# A nanobody against a bacterial NFACT RNA-binding domain

Let's begin with an arginine. It sat in a loop of our target, a bacterial NFACT RNA-binding domain-containing protein, where it met acidic side chains from both CDR1 and CDR2 of a nanobody.

Here was the target: MMPEVFEYVLPGDWIVLAGKTDADNDRLSLKIAKSDDWWFHVRGMPGSHVILRAKKGVEPDRETLKRAAAIAAYHSKARNGGVVAVSCTQARYVSKPPGAKPGTVSIRKEIVLKVHPGIEER

And here was the starting nanobody: QVQLVESGGGLVQAGGSLRLSCAASGYTSSIDWMGWYRQAPGKERELVAGIDTDDGSTYYADSVKGRFTISRDNAKNTVYLQMNSLKPEDTAVYYCAASPRGRLGDLYWGQGTQVTVSS

Structure prediction before any mutation:
């Protein structure tokens, strides 16, 4: 089943998907995301799982990664605040621990991006 | 695995100050973020301030920026919330929270401490 998501297009035609509910987040992260897609979630608070769709043979630059991270911050409890830390990894490093509640996942090999919340597509 | 105990709440007049403490115990190496939420009657719980326990970077909600300061004593696994220039709208139960390292979407919670700001 397809999750309900917000969809954004960033400069360079990068596609970003943000889950709407805990169940949508699980489906997006574990079923829809492909191994090389980039995955984002705010640290230390509830928020959407956010996917930046990978492009074959193309690495996103840091500005593209930060824009996707800013979308994750926008879809979080940090929306109305300042700079927030966002975990970023690839979808292959995201897994569901046995018995975990919807929206709860484990991640590995993260980098951390510091961003202001925002949805600036251009 | 991790227990969080808040202290420092109470009744204070508008314009006053309070300092909240949250001591973490147990397997504290398993957390990488600590922070404060608050919940006023009839309202949803909101994030007030947070601190990354690895690099010390901080977050503040716009409603408290410039008035509240979060800090951490790494040696004691304790975070503090210094609340200055308190307003009646700051009245809430304040909850300490901590995030498990490498597991997102779930938080450890304290039991809460009441802060009441009178006019």
């Amino acid at each position: 089943m397809m999750p309900e998501v917000f969809e954004y297009v960033l400069p360079g035609d990068w596609i970003v998907l943000a889950g709407k509910t805990d169940a949508d987040n699980d489906r997006l992260s574990l079923k829809i995301a492909k191994s090389d897609d980039w995955w984002f979630h705010v640290r230390g608070m509830p928020g959407s799982h956010v996917i930046l769709r990978a492009k074959k043979g193309v690495e996103p630059d840091r500005e593209t990664l930060k824009r996707a991270a800013a979308i994750a911050a926008y879809h979080s409890k940090a929306r109305n605040g300042g700079v927030v830390a966002v975990s970023c990894t690839q979808a292959r490093y995201v897994s569901k621990p046995p018995g975990a509640k919807p929206g709860t996942v484990s991640i590995r090999k993260e980098i951390v991006l510091k961003v202001h919340p925002g949805i600036e597509e251009r | 695995q991790v227990q969080l105990v808040e202290s420092g709440g109470g009744l204070v007049q508008a314009g006053g100050s309070l300092r909240l403490s949250c001591a973490a115990s147990g397997y504290t190496s398993s957390i990488d973020w600590m922070g404060w939420y608050r919940q006023a009657p009839g309202k949803e719980r909101e994030l007030v301030a947070g601190i990354d326990t690895d690099d010390g970077s901080t977050y503040y909600a716009d409603s408290v920026k410039g008035r509240f300061t979060i800090s951490r004593d790494n040696a004691k696994n304790t975070v503090y919330l210094q609340m200055n220039s308190l307003k009646p709208e700051d009245t809430a139960v304040y909850y300490c929270a901590a995030s498990p390292r490498g597991r997102l979407g779930d938080l450890y919670w304290g039991q809460g401490t009441q802060v009441t700001v009178s006019s």

All the structures and outcomes I'll describe came from computation, and none was checked at the bench. Numbering runs sequentially along each chain, without an antibody scheme.

That arginine, Arg43, formed salt bridges with binder Asp32 and Asp52. Elsewhere, binder Tyr59 rested against the target loop running from Ala78 to Gly82, and binder Leu104 nestled against target Trp39, His41 and Ile107. Each mutant was made from the best design so far, which I'll call the parent.

## Tyr59 and the loop around target Ala78

We start with Tyr59His plus Asp106Met, which ranked worse. In the parent, the CDR2 tyrosine hydrogen-bonded to the backbone of target Ala78, while the CDR3 aspartate paired with target Lys101. The mutant could not be placed reliably, so I can't divide the blame.

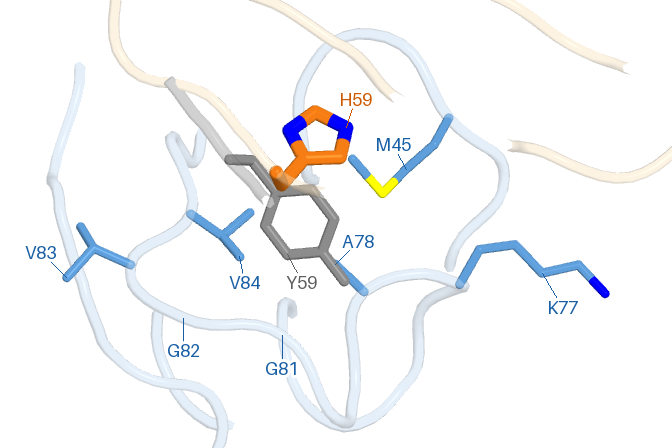
Tyr59His near target Ala78, Gly81 and Val84, with the old side chain gray, the new one orange and the target blue. These views use one predicted model apiece and draw its polar contacts as dashes; some don't hold up in repeat predictions, and the text doesn't count them.

Tyr59Asn alone was predicted to bind far worse. Again no dependable pose emerged. The tyrosine had covered target Ala78, Gly81, Gly82 and Val84, and a short amide probably could not replace that broad ring.

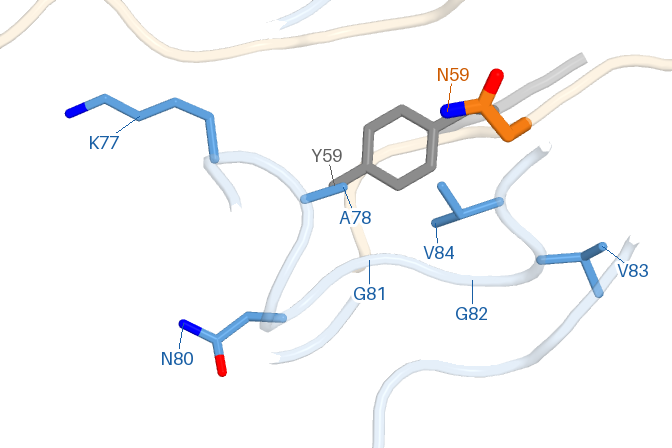
Tyr59Asn beside target Ala78, Gly81, Gly82 and Val84.

## Around target Arg43

Asp32Ser, in CDR1, was predicted to be helpful and gave us a new parent. A salt bridge to target Arg43 became a glancing contact, which hardly explains a gain. Perhaps the acids of CDR2 already satisfied that arginine.

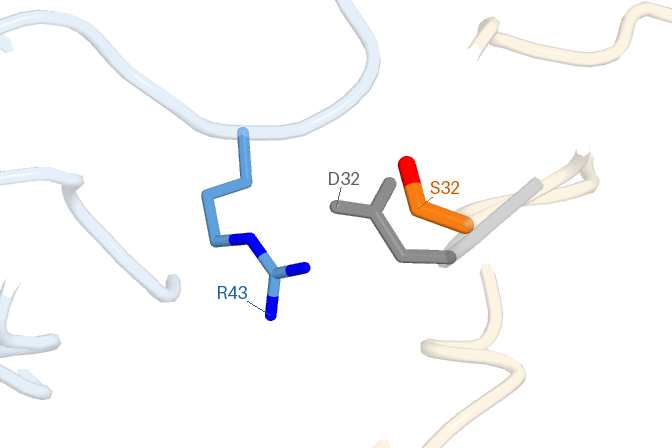
Asp32Ser next to target Arg43.

Ser32Gly with Ser99Asn was strongly disfavored by the calculation. Binder Ser32 had only brushed target Arg43, whereas Ser99, in CDR3, lay against target Gly44. Asparagine may have crowded that backbone, but without a trustworthy pose this remained a guess.

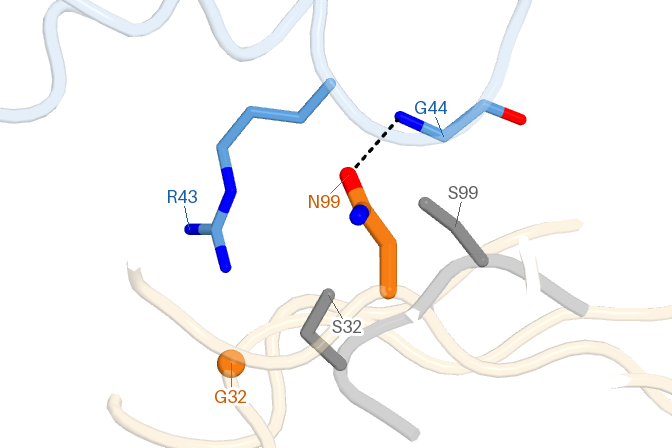
Ser99Asn and Ser32Gly with target Arg43 and Gly44.

Asp54Glu and Thr58Ile, together in CDR2, ranked far worse. The parent's Asp54 formed a salt bridge with target Arg43, and its Thr58 grazed target Val83. Charge was preserved, so side-chain length or bulk may have mattered, though the mutant's placement was uncertain.

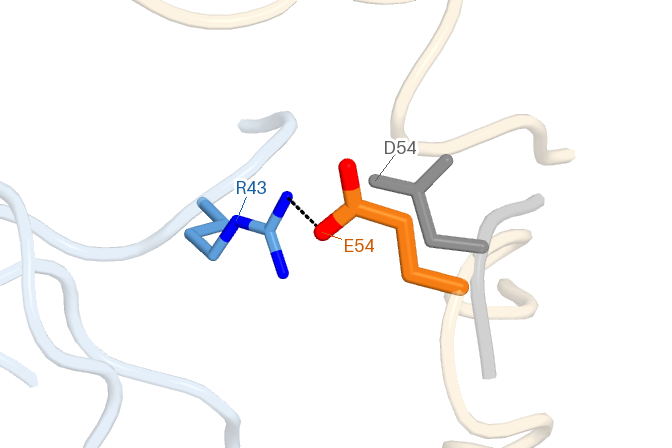
Asp54Glu beside target Arg43.

## CDR3 and the neighboring loops

The calculation favored Leu104Ile with Leu107Gln, and both were carried forward. Isoleucine kept the packing against target Trp39, His41 and Ile107 and added packing on Val105. At binder position 107, a marginal leucine contact became a hydrogen bond to the backbone of target Gly44, which binder Ser99 now bonded to as well. An amide suits exposed backbone, but either mutation could have supplied the gain.

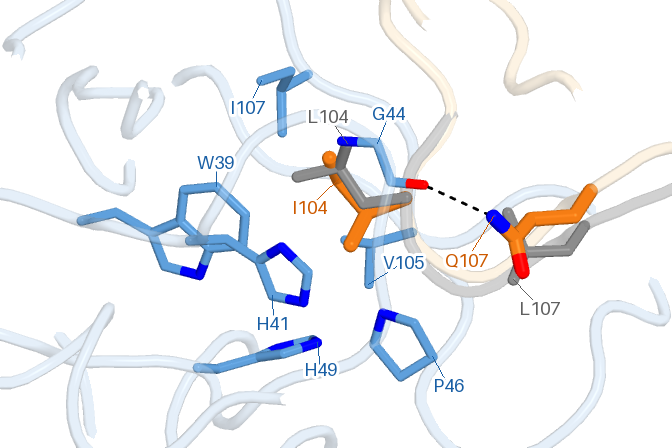
Leu104Ile and Leu107Gln among target Trp39, His41, Gly44, Val105 and Ile107.

Tyr59Ile with Gly102Pro was predicted to be very harmful. Isoleucine still packed against the target loop, but lacked the tyrosine's hydrogen bond, made in this parent to the backbone of target Lys77. Proline preserved the main-chain bond to target Ile107, yet binder Arg103 lost its bond to target Ser106 and binder Ile104 its packing on target Val105. Both sites may have suffered.

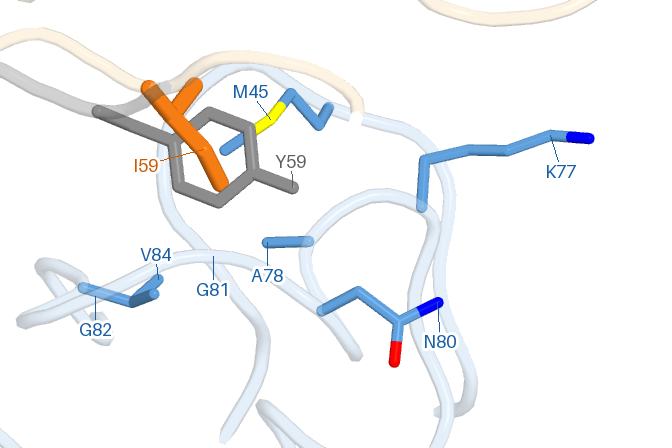
Tyr59Ile against target Lys77, Ala78, Gly81 and Val84.

Ser32Gly with Asp106Ser ranked better and became the parent. Glycine made no lasting contact, and serine skimmed target Thr104 just as aspartate had, so these contacts explained little. Binder Arg101 no longer sat close to target Arg43, possibly relieving repulsion. Since glycine was tolerated here, Ser99Asn looked the likelier culprit earlier.

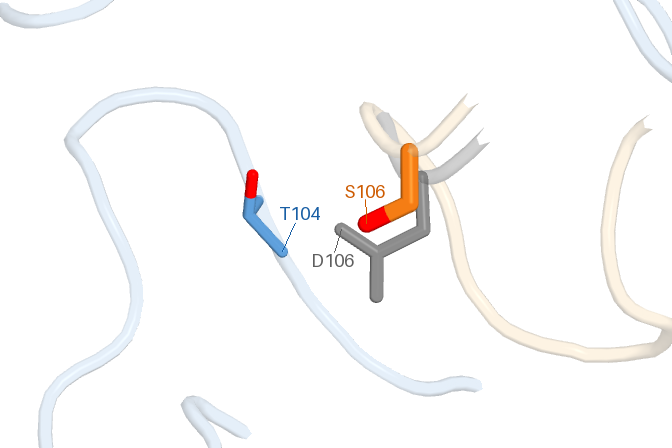
Asp106Ser near target Thr104.

Arg103Tyr plus Gly105Arg was predicted to bind much worse. Binder Arg103 had rested on target Pro97 and Thr104. The mutant adopted a different pose, with the tyrosine just reaching target Lys77 and the new arginine against target Arg79, a presumably unfavorable meeting of positive charges.

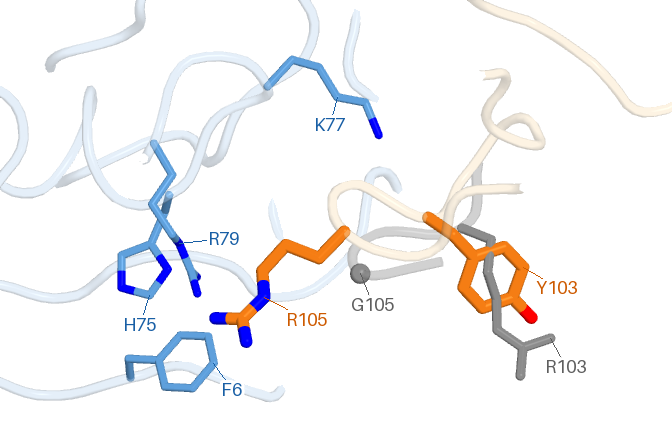
Arg103Tyr and Gly105Arg near target Lys77 and Arg79, with the old binder laid onto the new pose.

At the same positions, Arg103Lys with Gly105Tyr ranked far worse. The tyrosine found target Pro46, but lysine gave up the packing on target Pro97 and Thr104. Perhaps charge alone could not replace arginine, or the loop needed glycine's flexibility; neither mutant separated these possibilities.

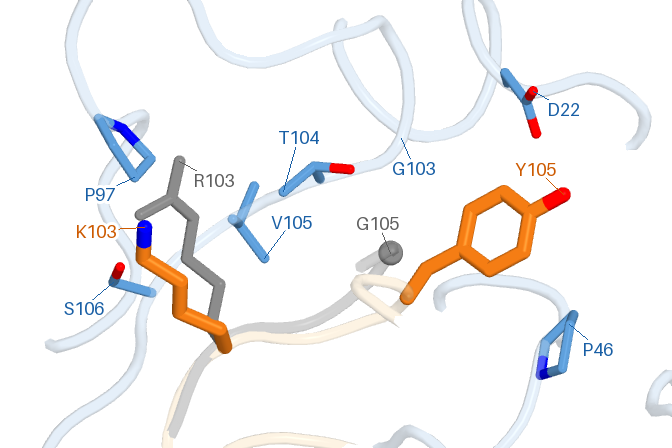
Gly105Tyr and Arg103Lys with target Pro46, Pro97 and Thr104.

Ile104Leu with Gln107Leu, restoring both original leucines, was strongly disfavored. Packing on target Val105 and the glutamine's bond to target Gly44 disappeared, and farther away binder Tyr59 lost its bonds to the target backbone. That supported the value of the pair without telling us which member mattered more.

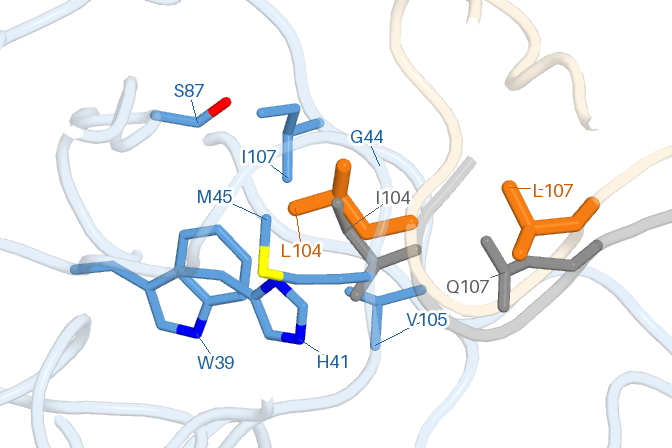
Ile104Leu and Gln107Leu among target Trp39, His41, Gly44 and Val105.

## From target Arg43 to Trp39

For Trp33Ile with Asp52Glu, the prediction was much worse binding. Glutamate kept the salt bridge to target Arg43, and isoleucine, in CDR1, packed on Arg43 as well as target Gly44, where the tryptophan had lain. Binder Asp62 lost its packing on target Asn80. These modest shifts offered no clear explanation, though the flat indole may have been missed.

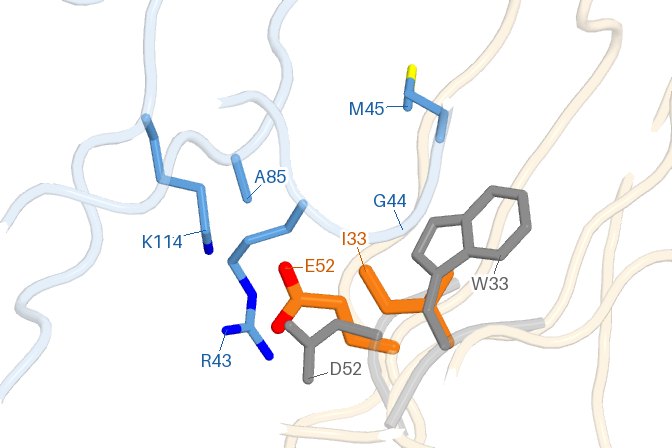
Trp33Ile and Asp52Glu around target Arg43, Gly44 and Met45.

Asp52Glu with Ile104Thr was predicted to bind better, and this became the parent. Glutamate now packed against target Arg43 while keeping the salt bridge. Threonine gave up target Ile107 but stayed against Trp39, His41 and Val105, adding hydrogen bonds to the backbone of target Gly103 and Val105. Branched like isoleucine but carrying a hydroxyl, it seemed suited to this partly polar site. Neither mutation was isolated, although suspicion for the previous result now leaned toward Trp33Ile.

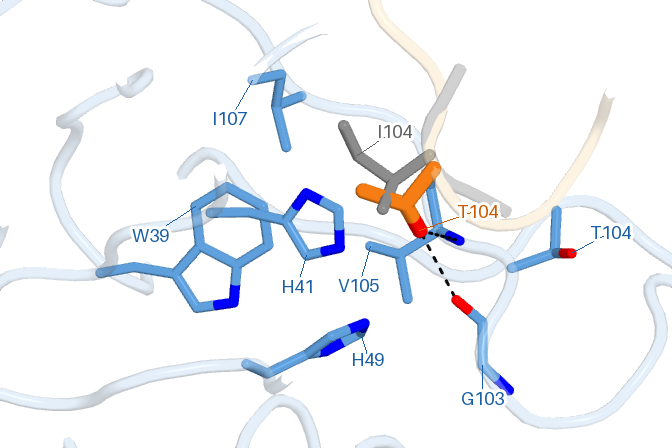
Ile104Thr among target Trp39, His41, Gly103 and Val105.

## Along the target's backbone

Tyr59Thr with Gly102Asp ranked far below its parent. Threonine bonded to the backbone of target Val83 and still touched Val84, but abandoned Ala78, Gly81 and Gly82. Aspartate lost the glycine's main-chain bond to target Ile107. Either loss could plausibly have been costly.

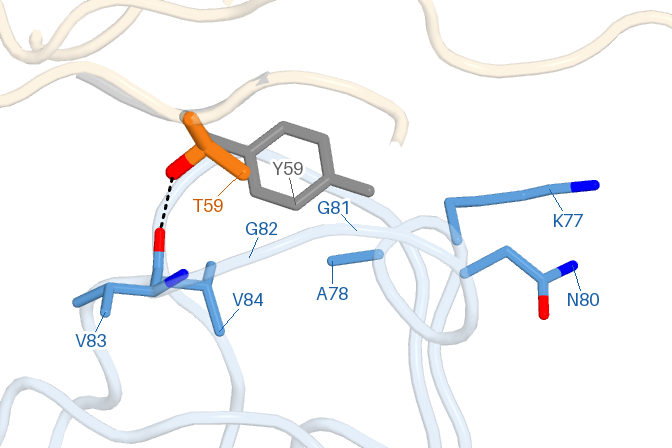
Tyr59Thr beside target Ala78, Gly81, Val83 and Val84.

Gly102Met with Thr104Gln was predicted to be severely harmful. In the parent, both small residues hydrogen-bonded to the target backbone between Gly103 and Ile107. Longer side chains may have prevented that close approach, but there was no reliable pose to confirm it.

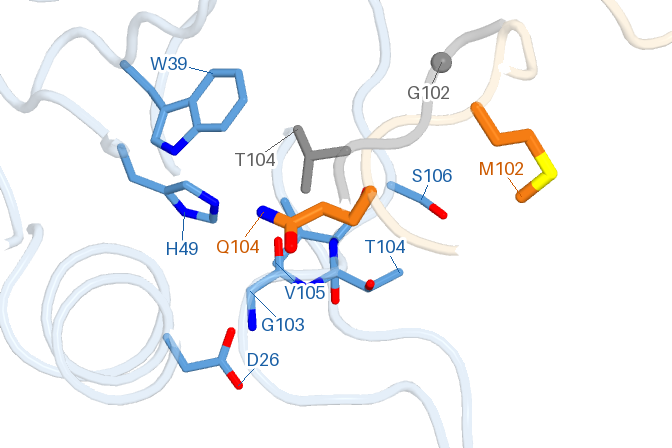
Thr104Gln and Gly102Met near target Trp39, Gly103 and Val105, with the mutant laid onto the parent's pose.

## The whole interface

The best design came from the Asp52Glu and Ile104Thr mutant. Relative to the start, it carried Asp32Gly, Asp52Glu, Leu104Thr, Asp106Ser and Leu107Gln, and it ranked far better, with a confidently modelled interface.

Its sequence was: QVQLVESGGGLVQAGGSLRLSCAASGYTSSIGWMGWYRQAPGKERELVAGIETDDGSTYYADSVKGRFTISRDNAKNTVYLQMNSLKPEDTAVYYCAASPRGRTGSQYWGQGTQVTVSS

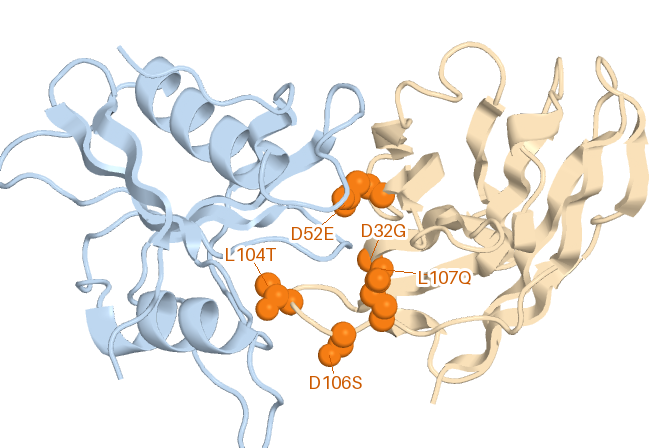
The final complex, with the target pale blue, the binder pale orange and side chains that differ from the start as orange spheres.

So what did this target want? The predictions favored a binder that satisfied its exposed backbone. Binder Tyr59 offered a ring and a hydroxyl to the loop around target Ala78, supported by main-chain bonds from binder Tyr60 and Asp62. In CDR3, the favored arrangement had glycines at 102 and 105, arginine at 103 and a compact, branched residue such as threonine at 104. Target Gly44 was met by the binder's aromatic Trp33, small Ser99 and polar Gln107. Acids at binder positions 52 and 55 answered target Arg43 and Lys114, while small neutral residues served at 32 and 106.

The predictions argued against replacing binder Tyr59 and, more tentatively because those mutations came in pairs, against removing Trp33 or Arg103, enlarging residues 99, 102 or 105, or putting a long side chain at 104.